Substitutions in a minibinder against a J domain-containing protein

The starting design was an 86-residue minibinder that laid one strand against the helices of its target, a J domain-containing protein, and paired another with the target's C-terminal stretch. All structures and binding effects described here were predicted by computation, not measured.

Target sequence: MNYYDILGVDENADSESIKKAYKKLAKKHHPDLNPENVKSSEEHFKKINEAYHVLIDDKEREKYDQFGSEYIPRKAPQWQATNVWTGTWDYIR

Starting design: SNYNLRIEPDPEKKQLNVWARENSEYDGKTVRFTLLQVFRSGYYVVLEIYDVEMSSEEPFIIELKEEYRSDPGVKSLWLASELLDQ

Modelled complex:
Amino acid sequence: MNYYDILGVDENADSESIKKAYKKLAKKHHPDLNPENVKSSEEHFKKINEAYHVLIDDKEREKYDQFGSEYIPRKAPQWQATNVWTGTWDYIR
Amino acid sequence: SNYNLRIEPDPEKKQLNVWARENSEYDGKTVRFTLLQVFRSGYYVVLEIYDVEMSSEEPFIIELKEEYRSDPGVKSLWLASELLDQ
């Protein structure tokens, strides 16, 4: 099952359509929003996130379209990530 | 891990003001930001992706919408960044 099938979008979908499909599926299949189900939601949600990260990135999508099942994701990016909200605002006036 | 960014939350406006640090690797470059909604379970949802040409003089503004923070099980929000190779 390819990434387009996982997101339920056409292979010609633009980035807006891909974002829209992702947001819909993320809410539908998120394990914390669907506590009755099971590892199948968990596994499916991971695949949705993987598909999104590839198809929303023009360069990675181009590689995926070219190589299909032989596609090798780019090496793990060095994300710089910052916690920007922790349940309360740290800077209360 | 903010070698390249100055991030200033504004609780009144419910937003982040984000600058590239002057003369940093991001200054004057296109950066991809990924806003992540992190749940207590450890899973995340991608809320927004922005591709932005960064400046040390003018901030990029990211709204932290109420719905990003109010879903059941939400623990935190994270802003991830990476340099897009031009």

Binder strand 4 rested on target Y22, F45 and Y52, while strand 6 made backbone hydrogen bonds between target Q80 and W85. Each variant was built from the current lead, initially this design, and compared with it.

The first variant, Y44F/S81A, changed a tyrosine hydrogen-bonded to target N49 and H53 and a serine bonded to the backbone of target Q80. It was a poorer predicted binder. It could not be placed reliably on the target, so the cost of removing either hydroxyl remained unclear.

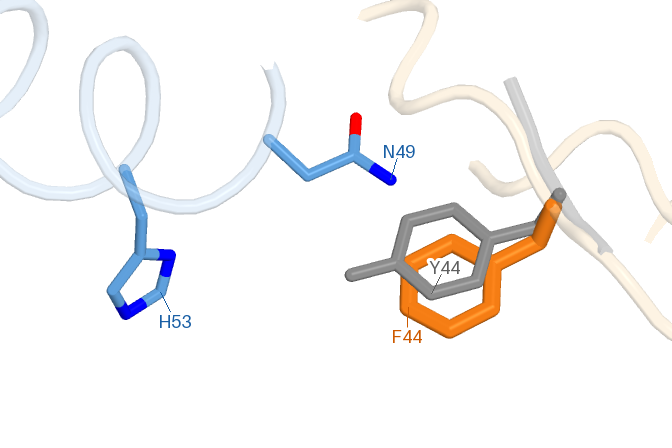
Y44F beside target N49 and H53, with the old side chain gray, the new one orange and target residues blue. Only one of the repeated predictions is pictured each time, with dashes for its possible hydrogen bonds; some don't hold up in repeat predictions, and the text doesn't count them.

In F39W/L79V, the original phenylalanine touched target H30 and D32, and the leucine paired with the backbone of target T82. This variant was superior by the score and became the current lead. Binder W39 also reached target L33, while V79 kept the pairing and added target V84. Either gain in packing may have helped.

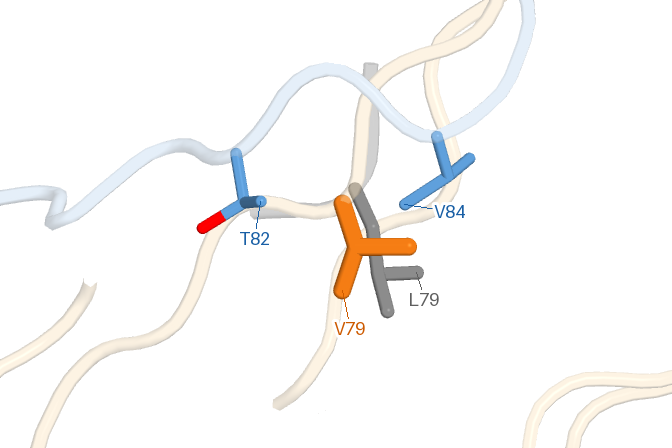
L79V with target T82 and V84.

A80R/E82F replaced two residues lying against target W79; the glutamate also hydrogen-bonded to it, touched target P77 and formed a salt bridge with target R74. The result was a far poorer predicted binder. Both new side chains met target W79, but packing apparently could not make up for the lost polar bonds.

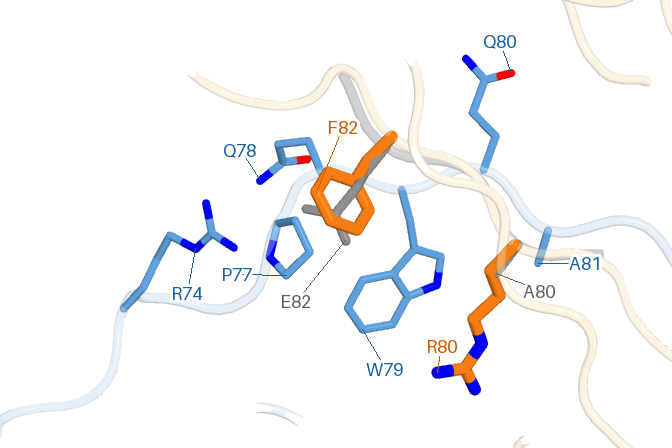
A80R and E82F with target R74 and P77 through A81.

W78E exchanged a tryptophan resting on target A81, T82 and N83. By the score, it was inferior. The glutamate retained only target N83, suggesting that in this pose the large ring supplied useful packing.

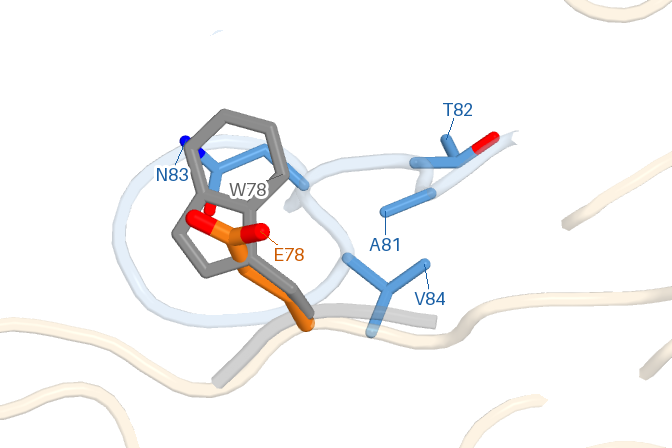
W78E beside target A81 through V84.

E82F was next made alone, at the glutamate bonded to target R74 and W79. It gave a poorer predicted binder. Phenylalanine still touched target P77 and W79 but could form neither the salt bridge nor the hydrogen bond, the likely cause. The steeper fall with A80R/E82F suggested that the arginine had added its own cost.

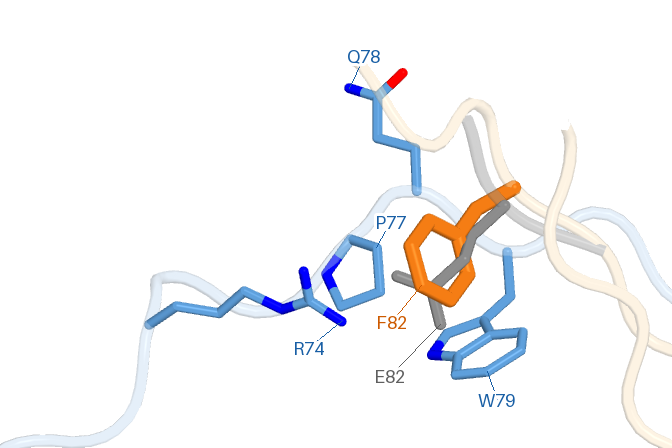
E82F with target R74, P77 and W79.

V46T/E82F combined that substitution with one at a valine seated against target Y22 and Y52. The pair was inferior by the score. Threonine kept those contacts and added a hydrogen bond to target H53, but the lost polar bonds of binder E82 probably dominated.

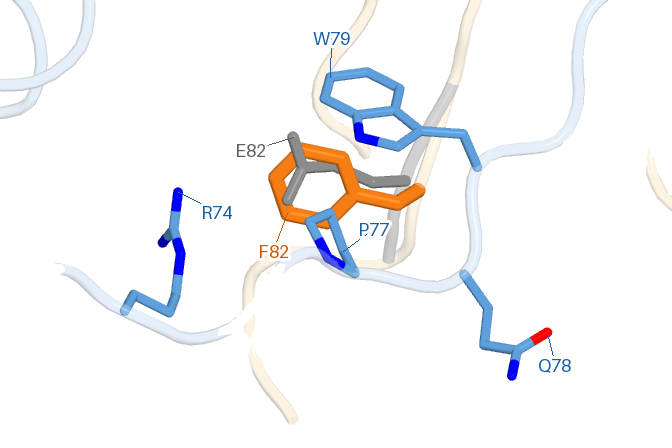
E82F near target R74 and P77 through W79.

S81A/E82F altered the same glutamate and the serine bonded to target Q80. A far poorer predicted binder resulted. Alanine only grazed target Q80, and phenylalanine retained just target W79. Since the decline exceeded that of E82F alone, the serine may have helped secure this end of the strand.

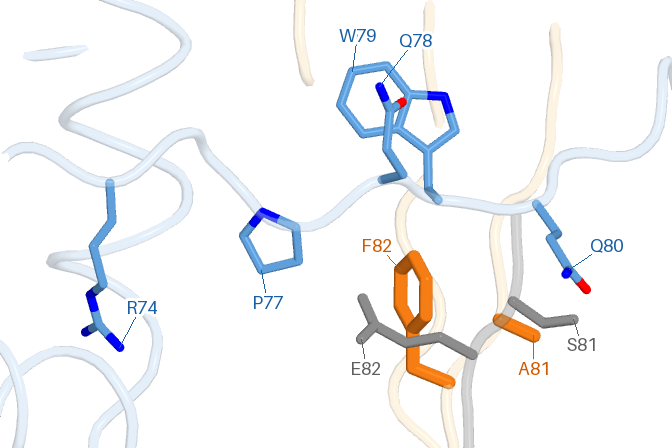
S81A and E82F with target R74, W79 and Q80.

R40H/Y43H changed a loop arginine that brushed target D32 and a tyrosine contacting target P31, E42 and F45. It proved far inferior by the score. Binder H40 made no lasting contact, and H43 kept the hydrogen bond to target E42 but lost F45. The smaller ring may have covered this patch less well, though neither substitution was isolated.

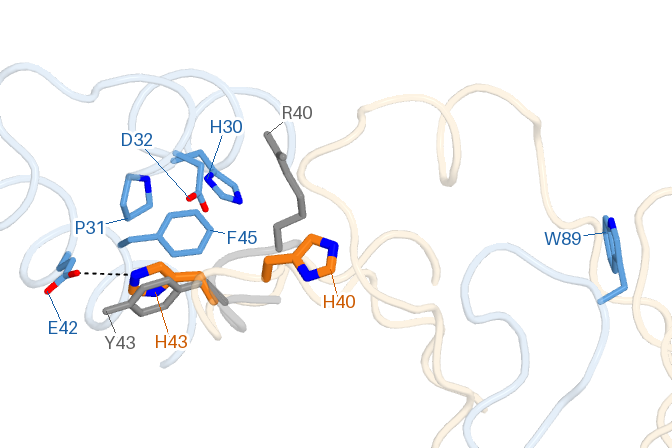
R40H and Y43H with target P31, D32, E42 and F45.

L16Y/Y43K replaced that tyrosine along with a leucine touching target V84. This was a far poorer predicted binder. No dependable pose emerged, leaving no contacts to explain the result.

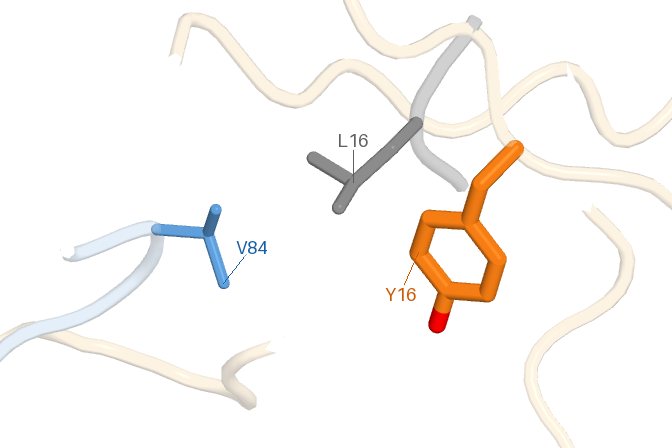
L16Y near target V84, with the variant laid onto the earlier design's pose.

Q37E/W78E changed a glutamine without a stable target contact and the tryptophan on target A81, T82 and N83. The variant was a better predicted binder and was carried forward. Binder E37 formed a salt bridge with target K27, while E78 hydrogen-bonded to target N83 and touched W79 and T86. The pose shifted too, so that binder V79 now paired with target V84 and W85. Because W78E alone had been unfavorable, the gain probably depended on Q37E, perhaps together with the new strand alignment.

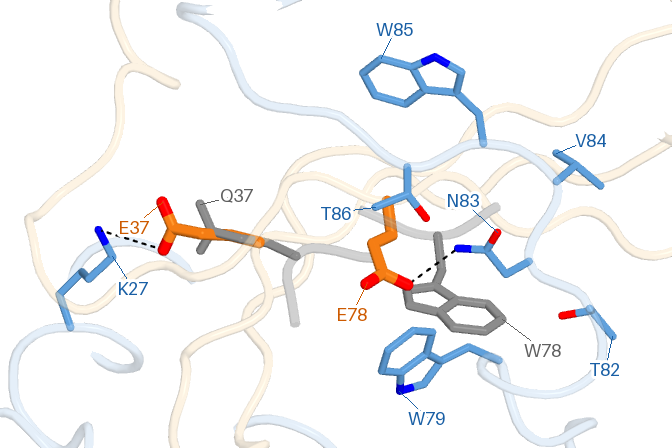
Q37E and W78E with target K27, W79, N83 and T86.

W39F restored the original residue where tryptophan now covered target K27, H30, D32 and L33. The reversion was far inferior by the score. Phenylalanine reached only target H30 and D32, and binder E37 lost its salt bridge. The larger ring probably both covered the loop and supported that neighboring charge pair.

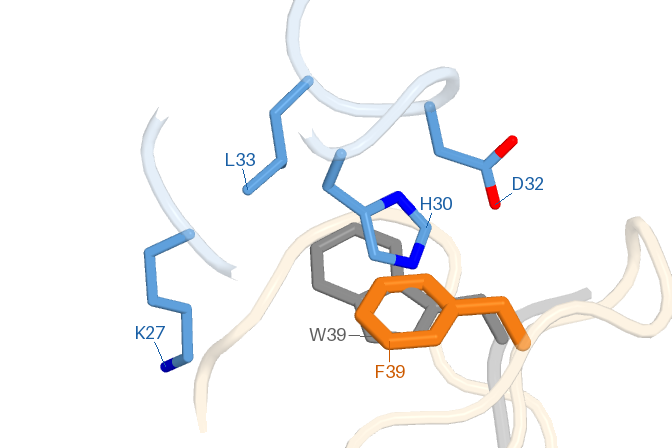
W39F with target K27, H30, D32 and L33.

In L16V/E78R, the outgoing leucine touched target W85, and the glutamate contacted target W79, N83 and T86. This made a poorer predicted binder. Valine preserved its contact, whereas arginine merely leaned on target N83, so the lost hydrogen bond and packing there were plausible causes.

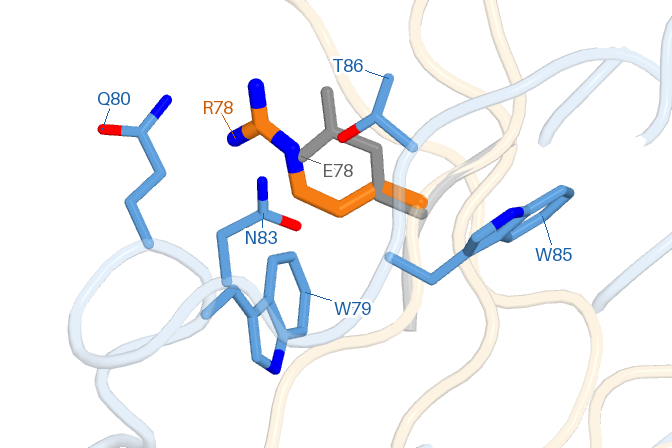
E78R with target W79, N83 and T86.

I49Y/V79F enlarged an isoleucine that scarcely reached target Y52 and I56 and the valine paired with target V84 and W85. By the score, it was far inferior. Tyrosine gained a hydrogen bond to target H53 and phenylalanine kept the pairing, but binder L36 and V38 lost target W79. The added bulk may have disturbed packing elsewhere.

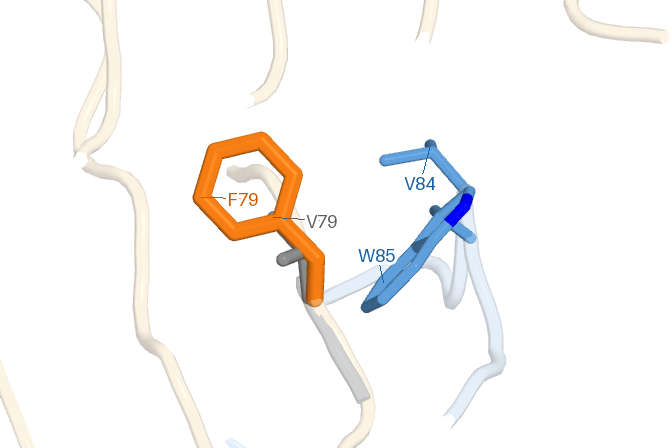
V79F against target V84 and W85.

V46T, on its own, changed the valine lying on target Y22 and Y52. It yielded a better predicted binder, which became the current lead. Threonine, nearly the same shape as valine, preserved the packing and the backbone bond to target Y22. Its added hydrogen bond to target H53 likely explained the gain.

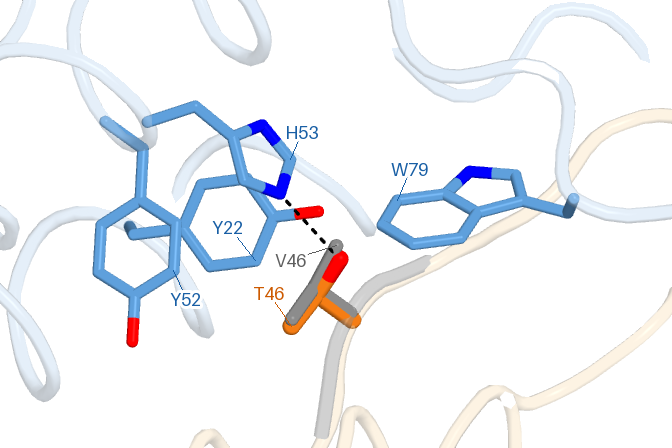
V46T with target Y22, Y52 and H53.

R32K/L77F replaced an arginine bridging to target D57, close to the like-charged target R74, and a leucine touching target W85 and W89. The combination was far inferior by the score. Lysine kept the salt bridge, while phenylalanine traded target W85 for T88. Leucine may have fitted the two tryptophans better, although a cost from lysine could not be excluded.

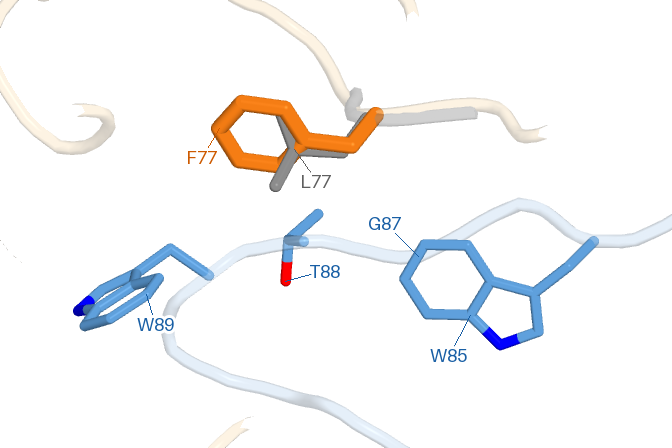
L77F with target W85, G87, T88 and W89.

A80Y/S81A changed an alanine against target W79 and T82 and a serine now paired with target T82 and touching V84. The outcome was a poorer predicted binder. Binder A81 kept the serine's contacts, while Y80 spread over target Q78, A81, T82 and N83. Binder positions 34, 36 and 80 all lost target W79, possibly because the new ring crowded it away.

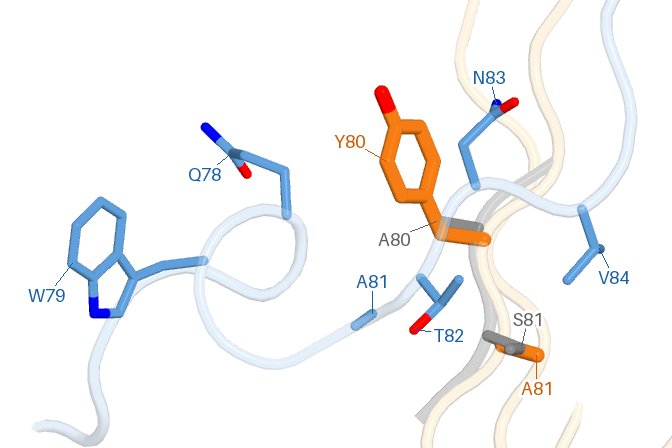
A80Y and S81A with target Q78, W79 and A81 through V84.

L36E/L64F replaced one leucine on target W79 and another that touched target I92 and bonded through its backbone to target W89. It was a far poorer predicted binder. The pose moved, glutamate found no steady partner, and phenylalanine met target W89 without the hydrogen bond. Either a charge at a nonpolar contact or a bulkier loop could have been responsible.

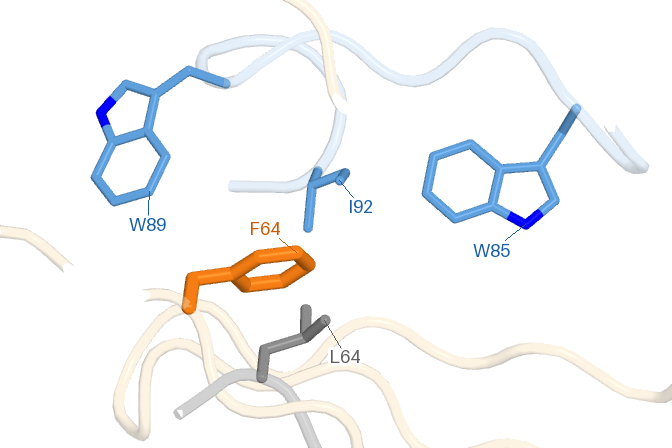
L64F with target W85, W89 and I92.

The best design overall carried Q37E/F39W/V46T/W78E/L79V. It was a far better predicted binder than the start, and its interface was modelled with confidence.

Final design: SNYNLRIEPDPEKKQLNVWARENSEYDGKTVRFTLLEVWRSGYYVTLEIYDVEMSSEEPFIIELKEEYRSDPGVKSLEVASELLDQ

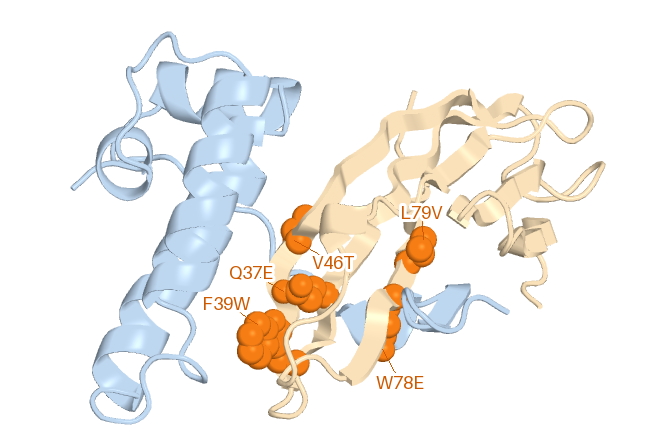
The final complex, with the target pale blue, the binder pale orange and side chains that differ from the start as orange spheres.

Against the target's helices and the adjoining loop, the predictions favored a broad aromatic ring and well-placed polar groups: binder W39 over target K27, H30, D32 and L33, an acidic E37 opposite target K27, and a compact T46 offering its hydroxyl to target H53. They also favored keeping binder Y43 on target E42 and F45, though it was only varied in pairs.

Along the target's C-terminal stretch, they favored backbone pairing by strand 6, with modest side chains at binder L77, V79, A80 and S81 and an acidic E82 facing target R74. Binder E78 was favored only alongside E37. The clearest things to avoid were a smaller ring at binder position 39 and a nonpolar ring at 82. Paired substitutions also argued, less directly, against bulk at 77, 79 and 80 and against charge at 36, where nonpolar side chains met target W79, W85 and W89.